Designing a minibinder for a Rhabditida MIF4G domain-containing protein

Target sequence, possibly a single domain of the protein: MSSISQYFDCRDRLRADHFRMWISFLSFVADLYANIGGGKDGELVNFVFQVFDYLLRAPILETLKIEELESLISALLSVGYDLERECPDQLALLKDLIRDAFIDVSEPWARKMILLLLELGASGWKLPAEANEYYFQQTTN

Starting binder, 63 residues: NKKEEIIKILKKIFEKHAEKLFIAYLEESENSSGDPDDTIEFYLILQDFFFFIYEAVKKEIEQ

Predicted complex (target, then binder):
């Protein structure tokens, strides 16, 4: 069933004009997959890959916002391990897309964050401690 | 009953993110970064979309 994909038609305007709600949407989809799963060829997992493909290709890649890259990294930290096990072929295609995005992106900050995505893919989607401090500067208390 | 437990988890995730979406809508409305009529229109579209995703996933679990 392709119904979920059909609702994605308004994505360009949503992303451009209502960014907070766009980020909320990305968070919802990632959390659903992380907790429910979708199976190898499920509708939800296919949609997850469509969202990543949308962000990492021209023309969206050319205007990518730091919050989108932060959300993408956070989403893949949450679901990337599961995707590697459930959808190895689709994830391999995503890894190729991340590599191409690194080559194509011109902004130094985006290049650095996309390099982090490459490193996550190579390391099994686990953030090294020094990278966590560098990219997210998290305070837990 | 495993299907019922999974559906409860699904419902909790949907409810959590429905609330987060509403908060995101309020933040955008407060910041006045766009047309207020357009902002509520997209909120309603996304609200329907979240519910549609929830229903689609629920149907897959019930099968």

The site is mostly helical, with a hydrophobic patch formed by target Ile4, Tyr7, Leu14, Met21, Phe25, Phe28 and Phe47. Target Arg13, Asp17, His18 and Arg20 make one polar edge, and Asp31 and Asn35 another. The binder's first helix runs from target Ile36 to the His18 loop, while its second lays Phe42, Leu46, Phe49, Phe50 and Ile53 along the patch. All structures and binding effects here are computed rather than measured, and may be mistaken.

Trial 1. With Leu10Tyr, Phe42Glu and Tyr43Phe, predicted affinity falls sharply. The variant has no reliable placement on the target. Binder Phe42 originally rests against target Cys10, Arg13, Leu14 and His18, and putting a charge on this partly hydrophobic surface is a plausible cost, though the other mutations may share the blame.

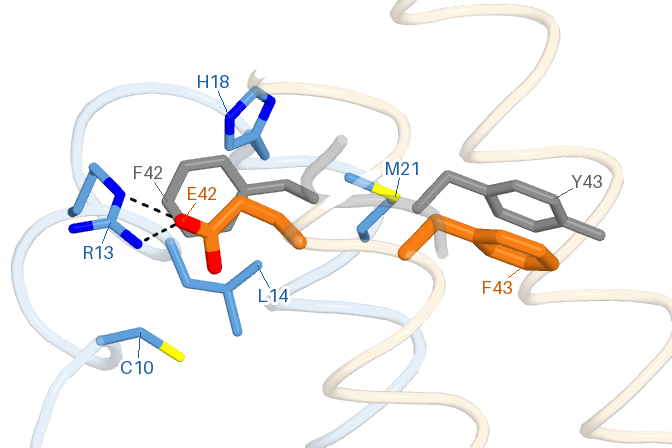
Phe42Glu and Tyr43Phe near target Cys10, Arg13, Leu14, His18 and Met21, with old side chains gray, new ones orange and target residues blue. The close-ups each come from a single predicted structure, whose polar contacts are dashed; some don't hold up in repeat predictions, and the text doesn't count them.

Trial 2. Asp38Glu, Leu46Ala and Phe50Leu are expected to hurt badly. Binder Glu38 keeps the salt bridge to target Arg13 but drops the hydrogen bond to His18. Binder Ala46 gives up target Leu14, Met21 and Phe25, touching only Tyr7, and binder Leu50 also loses target Phe25. Shrinking these neighbouring side chains together probably leaves the hydrophobic centre underfilled.

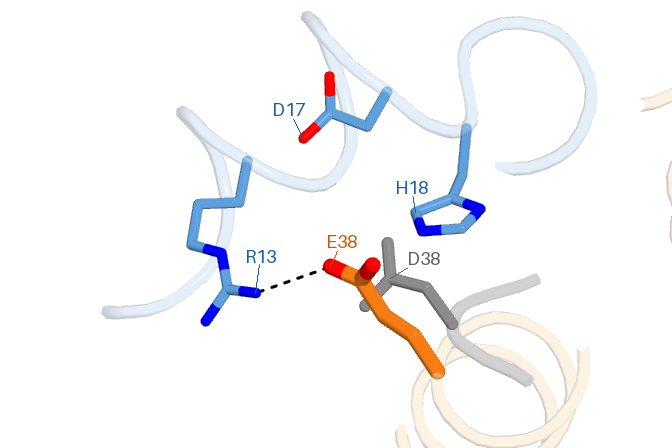
Asp38Glu beside target Arg13, Asp17 and His18.

Trial 3. Leu10Gln, Lys20His, Glu28Asn and Thr39Gln bring a large drop in predicted affinity. No trustworthy complex emerges. In the running best, binder Glu28 hydrogen-bonds to target His18 and the backbone of Phe19, Arg20 and Met21. A neutral amide may hold those backbone NH groups less well than a carboxylate, but that effect is not isolated.

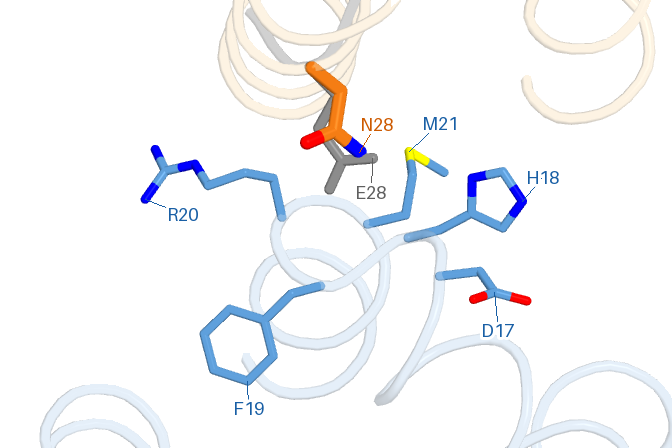
Glu28Asn beside target Asp17, His18, Phe19, Arg20 and Met21.

Trial 4. Ile13Tyr, Leu46Trp and Phe50Leu are expected to hurt severely. The binder's position becomes uncertain. Its Ile13 normally nestles among target Phe28, Asp31, Leu32 and Asn35, and its Leu46 is in the middle of the interface, so large rings at these positions may simply not fit.

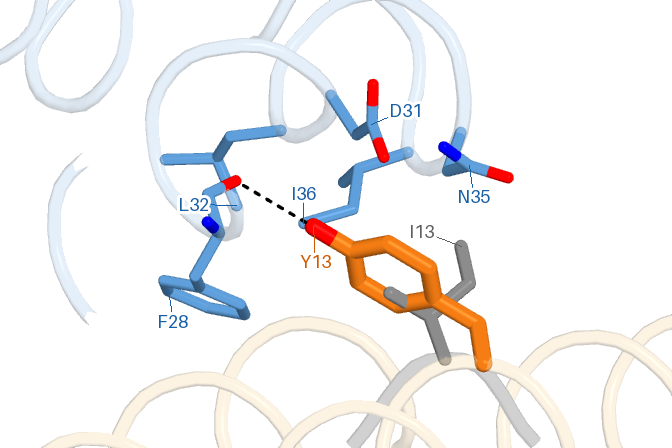
Ile13Tyr among target Phe28, Asp31, Leu32, Asn35 and Ile36.

Trial 5. Asp38Glu and Ala56Val leave predicted affinity about level. Binder Glu38 still pairs with target Arg13 and remains close to the like charge of Asp17, while binder Val56 makes fuller contact with target Glu43. Neither is kept. The tolerance of Glu38 here suggests that trial 2 suffers mainly from its hydrophobic mutations.

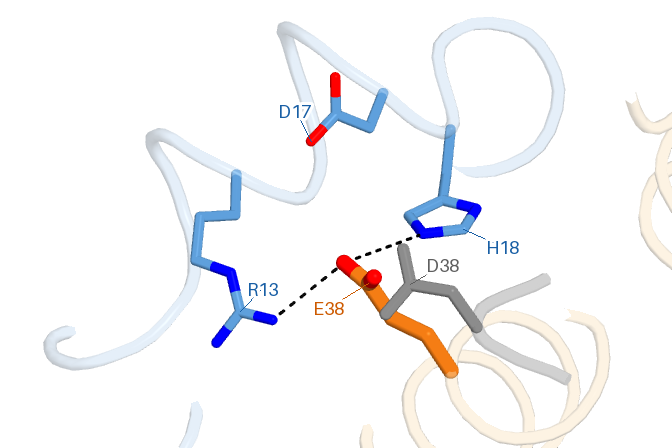
Asp38Glu with target Arg13, Asp17 and His18.

Trial 6. With Lys20Asn and Leu46Met, predicted affinity rises. Binder Asn20 only grazes target Ser24, as the lysine does. Binder Met46 retains target Leu14 and Phe25 and trades Met21 for Tyr7; elsewhere, binder Ile45 meets target Gln6 and binder Val57 meets target Leu44. A flexible, unbranched side chain may fill the centre without crowding it, although the mutations are not tested separately. Both enter the running best.

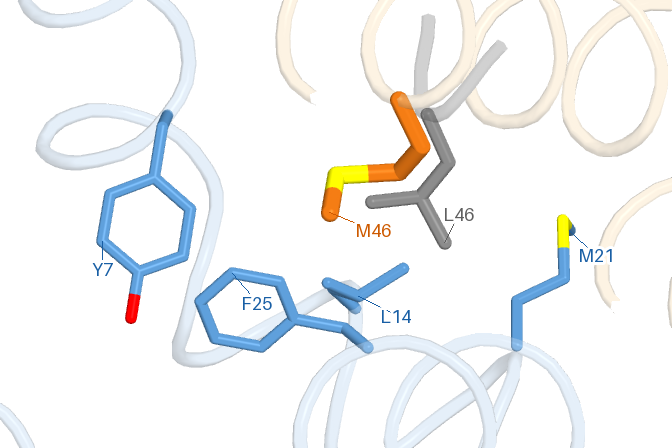
Leu46Met among target Tyr7, Leu14, Met21 and Phe25.

Trial 7. Phe14Tyr, Phe50Arg and Ala56Leu send predicted affinity far down. No dependable binding mode is found. Binder position 50 faces target Phe25 and Phe28, where an arginine would probably bury its charge without a partner. The added bulk at binder positions 14 and 56 could also matter.

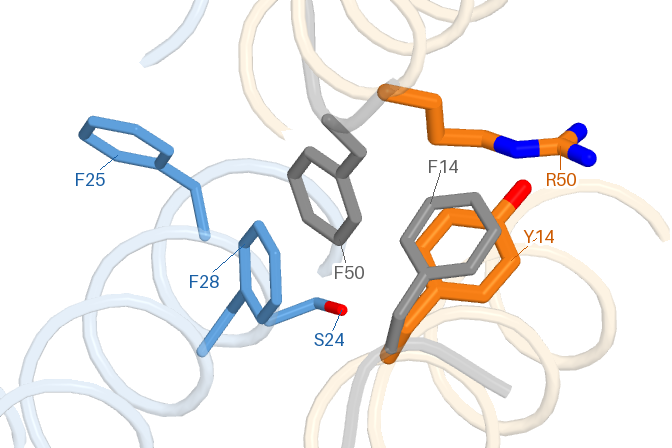
Phe50Arg and Phe14Tyr near target Ser24, Phe25 and Phe28, with the variant laid onto the earlier design's pose.

Trial 8. Phe14Leu, Phe42His, Asp48Ala and Phe52Trp are expected to hurt. Binder Leu14 gains closer contact with target Phe28, but binder His42 keeps only target His18, leaving Cys10, Arg13 and Leu14. Binder Trp52 moves from target Ser3 and Ile4 to Tyr7, and binder Ala48 has no lasting contact. The reduced coverage by the smaller, more polar ring at 42 is one likely cause.

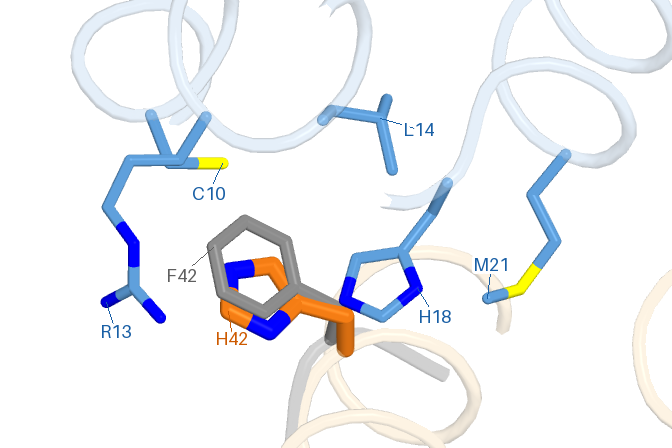
Phe42His near target Cys10, Arg13, Leu14, His18 and Met21.

Trial 9. Predicted affinity falls steeply with His17Gln, Tyr25Met, Phe42Ile and Asp48His. Binder Gln17 hydrogen-bonds to target Ser27 and Asp31, binder Met25 leans on target Met21, and binder His48 brushes target Tyr7. However, binder Ile42 touches only target His18 and Met21, and binder Glu28 loses its bonds to the target backbone at Phe19 and Arg20. Position 42 may need reach as well as hydrophobicity.

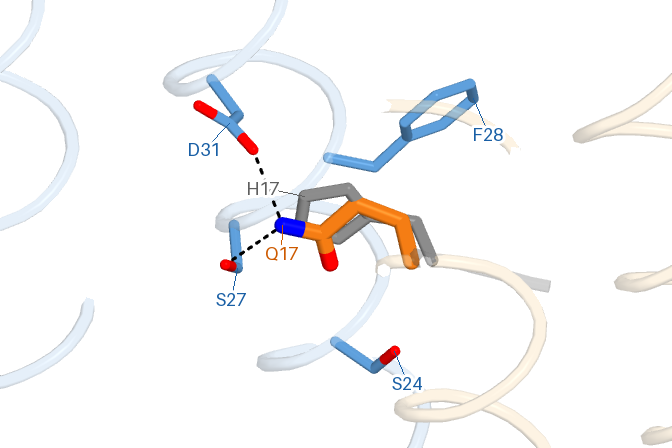
His17Gln beside target Ser24, Ser27, Phe28 and Asp31.

Trial 10. Asp38His, Asp48Ser and Phe50Tyr make little predicted difference. Binder Tyr50 stays against target Phe25 and Phe28 and adds hydrogen bonds to the backbone of Ser24 and Phe25, while binder Ser48 bonds to target Ser3. Meanwhile binder His38 forfeits the salt bridge to target Arg13, and binder Leu21 and Glu28 lose bonds to target Ser24 and His18, respectively. Gains and losses may cancel, and the running best stands.

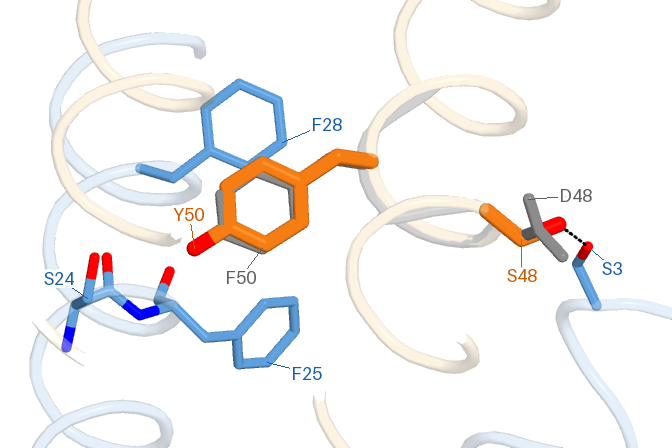
Phe50Tyr and Asp48Ser with target Ser3, Ser24, Phe25 and Phe28.

Trial 11. Phe14Val, Glu28Asp, Phe42Met and Phe50Tyr are expected to help. Binder Met42 covers the phenylalanine's target partners and adds Met21. The shorter binder Asp28 still presents a carboxylate to the target backbone, now at Arg20 and Met21. Binder Val14 settles against target Phe28, and binder Tyr50 preserves the aromatic contacts. Binder Leu10, Tyr25 and Glu27 also gain contact while Ile13 loses some, suggesting that the first helix reseats. All four mutations are carried forward, with no way to credit just one.

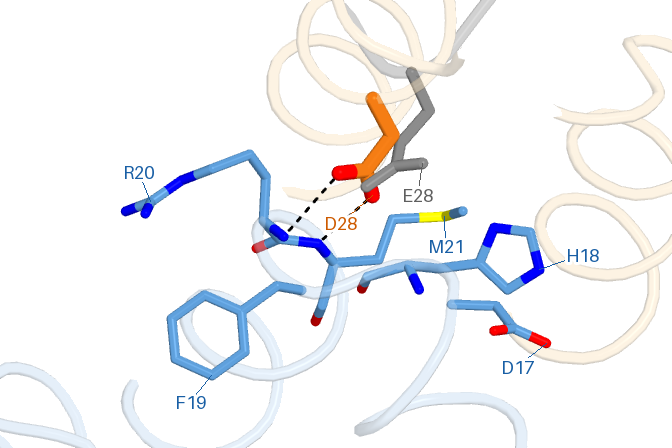
Glu28Asp beside target Asp17, His18, Phe19, Arg20 and Met21.

Trial 12. Met42Glu, Ala56Pro and Glu60Arg cause a heavy loss of predicted affinity. The variant cannot be placed with any certainty. Glutamate again replaces a hydrophobic binder residue beside target Leu14, proline probably disturbs the second helix, and binder Arg60 replaces a side chain that bonds to the backbone of target Glu43. Any of these could be responsible.

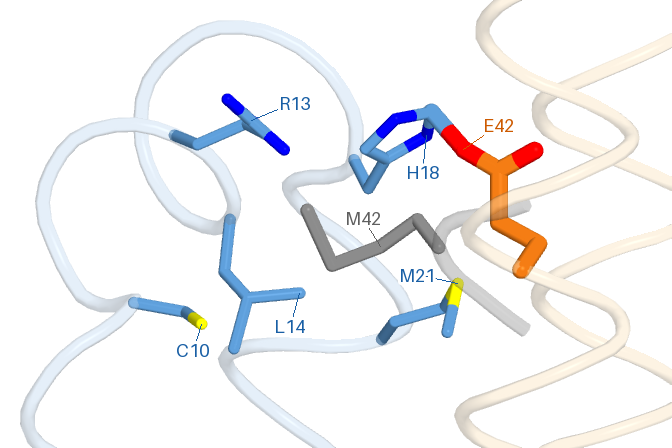
Met42Glu near target Cys10, Arg13, Leu14, His18 and Met21.

Trial 13. Tyr25Arg, Glu41Leu and Ala56Trp are expected to hurt greatly. Binder Arg25 largely lets go of target Met21, and binder Leu41 cannot form the salt bridge to target Arg13. Binder Trp56 lies against target Glu43 and Leu44 instead of Ile4. Despite new contacts along the second helix, binder Ile9, Leu10 and Ile13 all leave target Ile36, so the bulky ring may be levering the binder out of position.

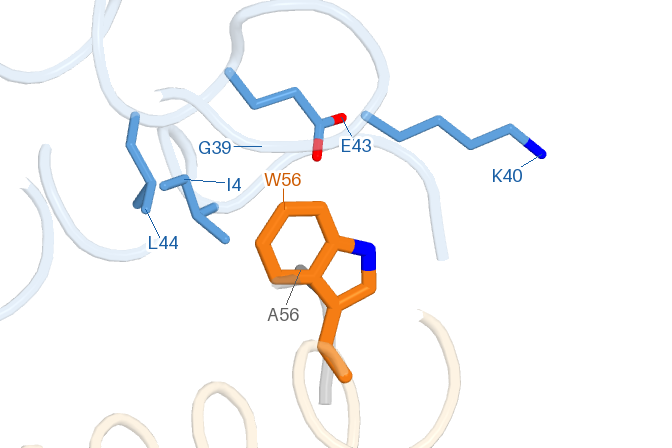
Ala56Trp near target Ile4, Gly39, Lys40, Glu43 and Leu44.

Trial 14. With Glu41Asp and Phe49Leu, predicted affinity falls. The shorter binder Asp41 no longer reaches target Arg13. Binder Leu49 keeps target Tyr7 and Phe25 but loses Ile4, Phe8 and Phe47, and binder Ala56 and Val57 lose contacts nearby. Leucine seems too small for this largely aromatic pocket, though the lost salt bridge may contribute.

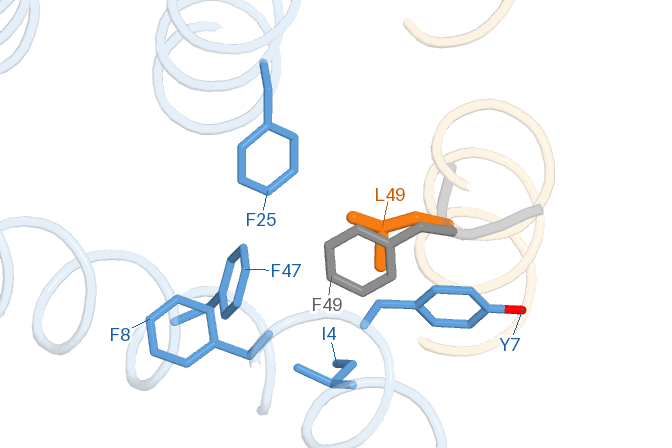
Phe49Leu among target Ile4, Tyr7, Phe8, Phe25 and Phe47.

Trial 15. Ile6Lys, Ile13Val and Gly34Ala raise predicted affinity. Binder Lys6 swaps side-chain contact with target Ile36 for a hydrogen bond to its backbone. Binder Val13 leaves target Ile36 but reaches Phe28 and Asp31 alongside Leu32 and Asn35, and binder Val57 and Ile61 now meet target Ile36. The smaller valine may let the helices sit closer. Binder Ala34, in the loop, has no persistent target contact, so any effect is presumably indirect. This variant becomes the running best.

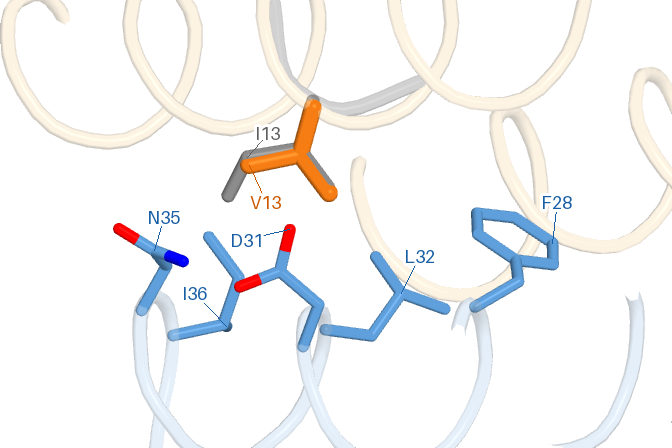
Ile13Val among target Phe28, Asp31, Leu32, Asn35 and Ile36.

Trial 16. Thr39Tyr, Phe49Trp, Tyr50Leu and Ile53Leu lower predicted affinity substantially. Binder Tyr39 and Leu53 keep their predecessors' partners. Binder Trp49 exchanges target Ile4 for Phe28, binder Leu50 loses target Phe25, and the bond from binder Lys6 to target Ile36 disappears. A bigger ring beside a smaller neighbour may distort the fit, but the contacts do not clearly explain so large a loss.

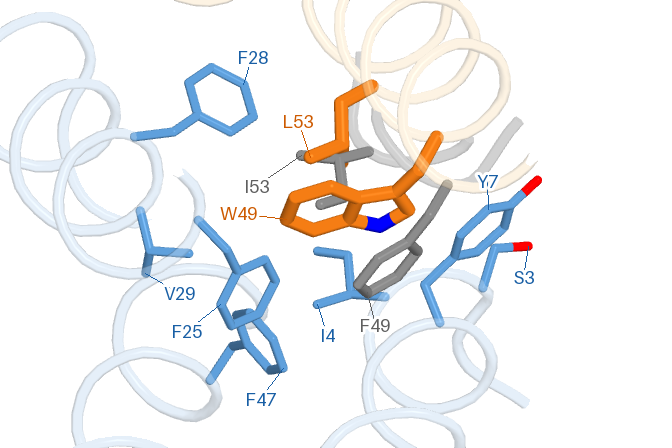
Phe49Trp and Ile53Leu near target Ser3, Ile4, Tyr7, Phe25, Phe28, Val29 and Phe47.

Trial 17. Leu21Met, Glu41Ser, Tyr50Asn and Glu60Asp are expected to have little net effect. The binder's new Met21 spreads over target Met21, Ser24 and Phe25, perhaps compensating for binder Asn50, which leaves target Phe25 and touches only Phe28. Binder Ser41 gives up an already faint contact with target Arg13, and binder Asp60 loses the backbone bond to target Glu43 and sits near its like charge. None is kept.

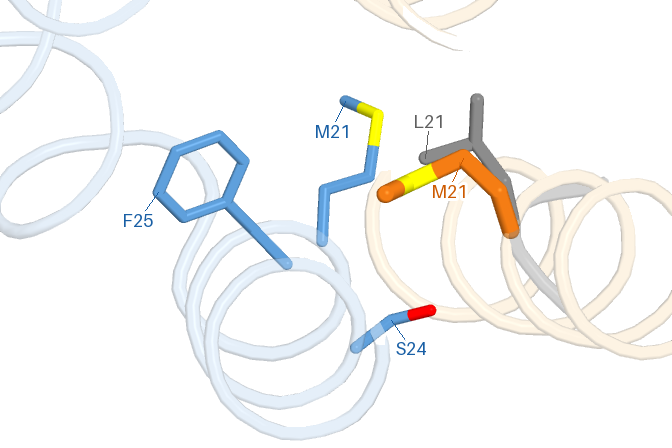
Leu21Met beside target Met21, Ser24 and Phe25.

The best design overall comes from trial 15 and combines Ile6Lys, Ile13Val, Phe14Val, Lys20Asn, Glu28Asp, Gly34Ala, Phe42Met, Leu46Met and Phe50Tyr. Its predicted affinity is far above the starting binder's, and its interface is modelled with confidence.

Final sequence: NKKEEKIKILKKVVEKHAENLFIAYLEDSENSSADPDDTIEMYLIMQDFYFFIYEAVKKEIEQ

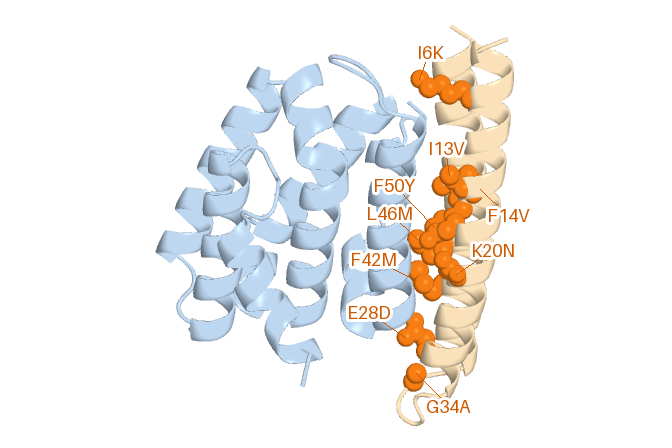
The whole final complex, with the target pale blue, the binder pale orange and side chains that differ from the start as orange spheres.

For this target, the predictions favor a closely fitted hydrophobic centre. That means long, flexible methionines at binder 42 and 46 over target Leu14, Met21 and Phe25, and phenylalanine at binder 49 among target Ile4, Tyr7, Phe25 and Phe47. Tyrosine or phenylalanine suits binder 50, against target Phe25 and Phe28, although asparagine is tolerated in a variant with methionine at binder 21. Compact valines at binder 13 and 14, with Ile53, complete the cover of target Phe28.

At the edges, the favored design has a carboxylate at binder 28 for the target backbone at Arg20 and Met21, binder Lys16 and His17 for target Asp31, and binder Lys6 for the backbone of target Ile36. Salt bridges from binder 38 and 41 to target Arg13 appear less important.

The predictions disfavor variants with charge at binder 42 or 50, histidine or isoleucine at 42, alanine at 46, leucine at 49 or 50, large rings at 13, 46, or 56, tryptophan at 49, or proline at 56. Every trial combines mutations, so these preferences are inferences rather than isolated effects.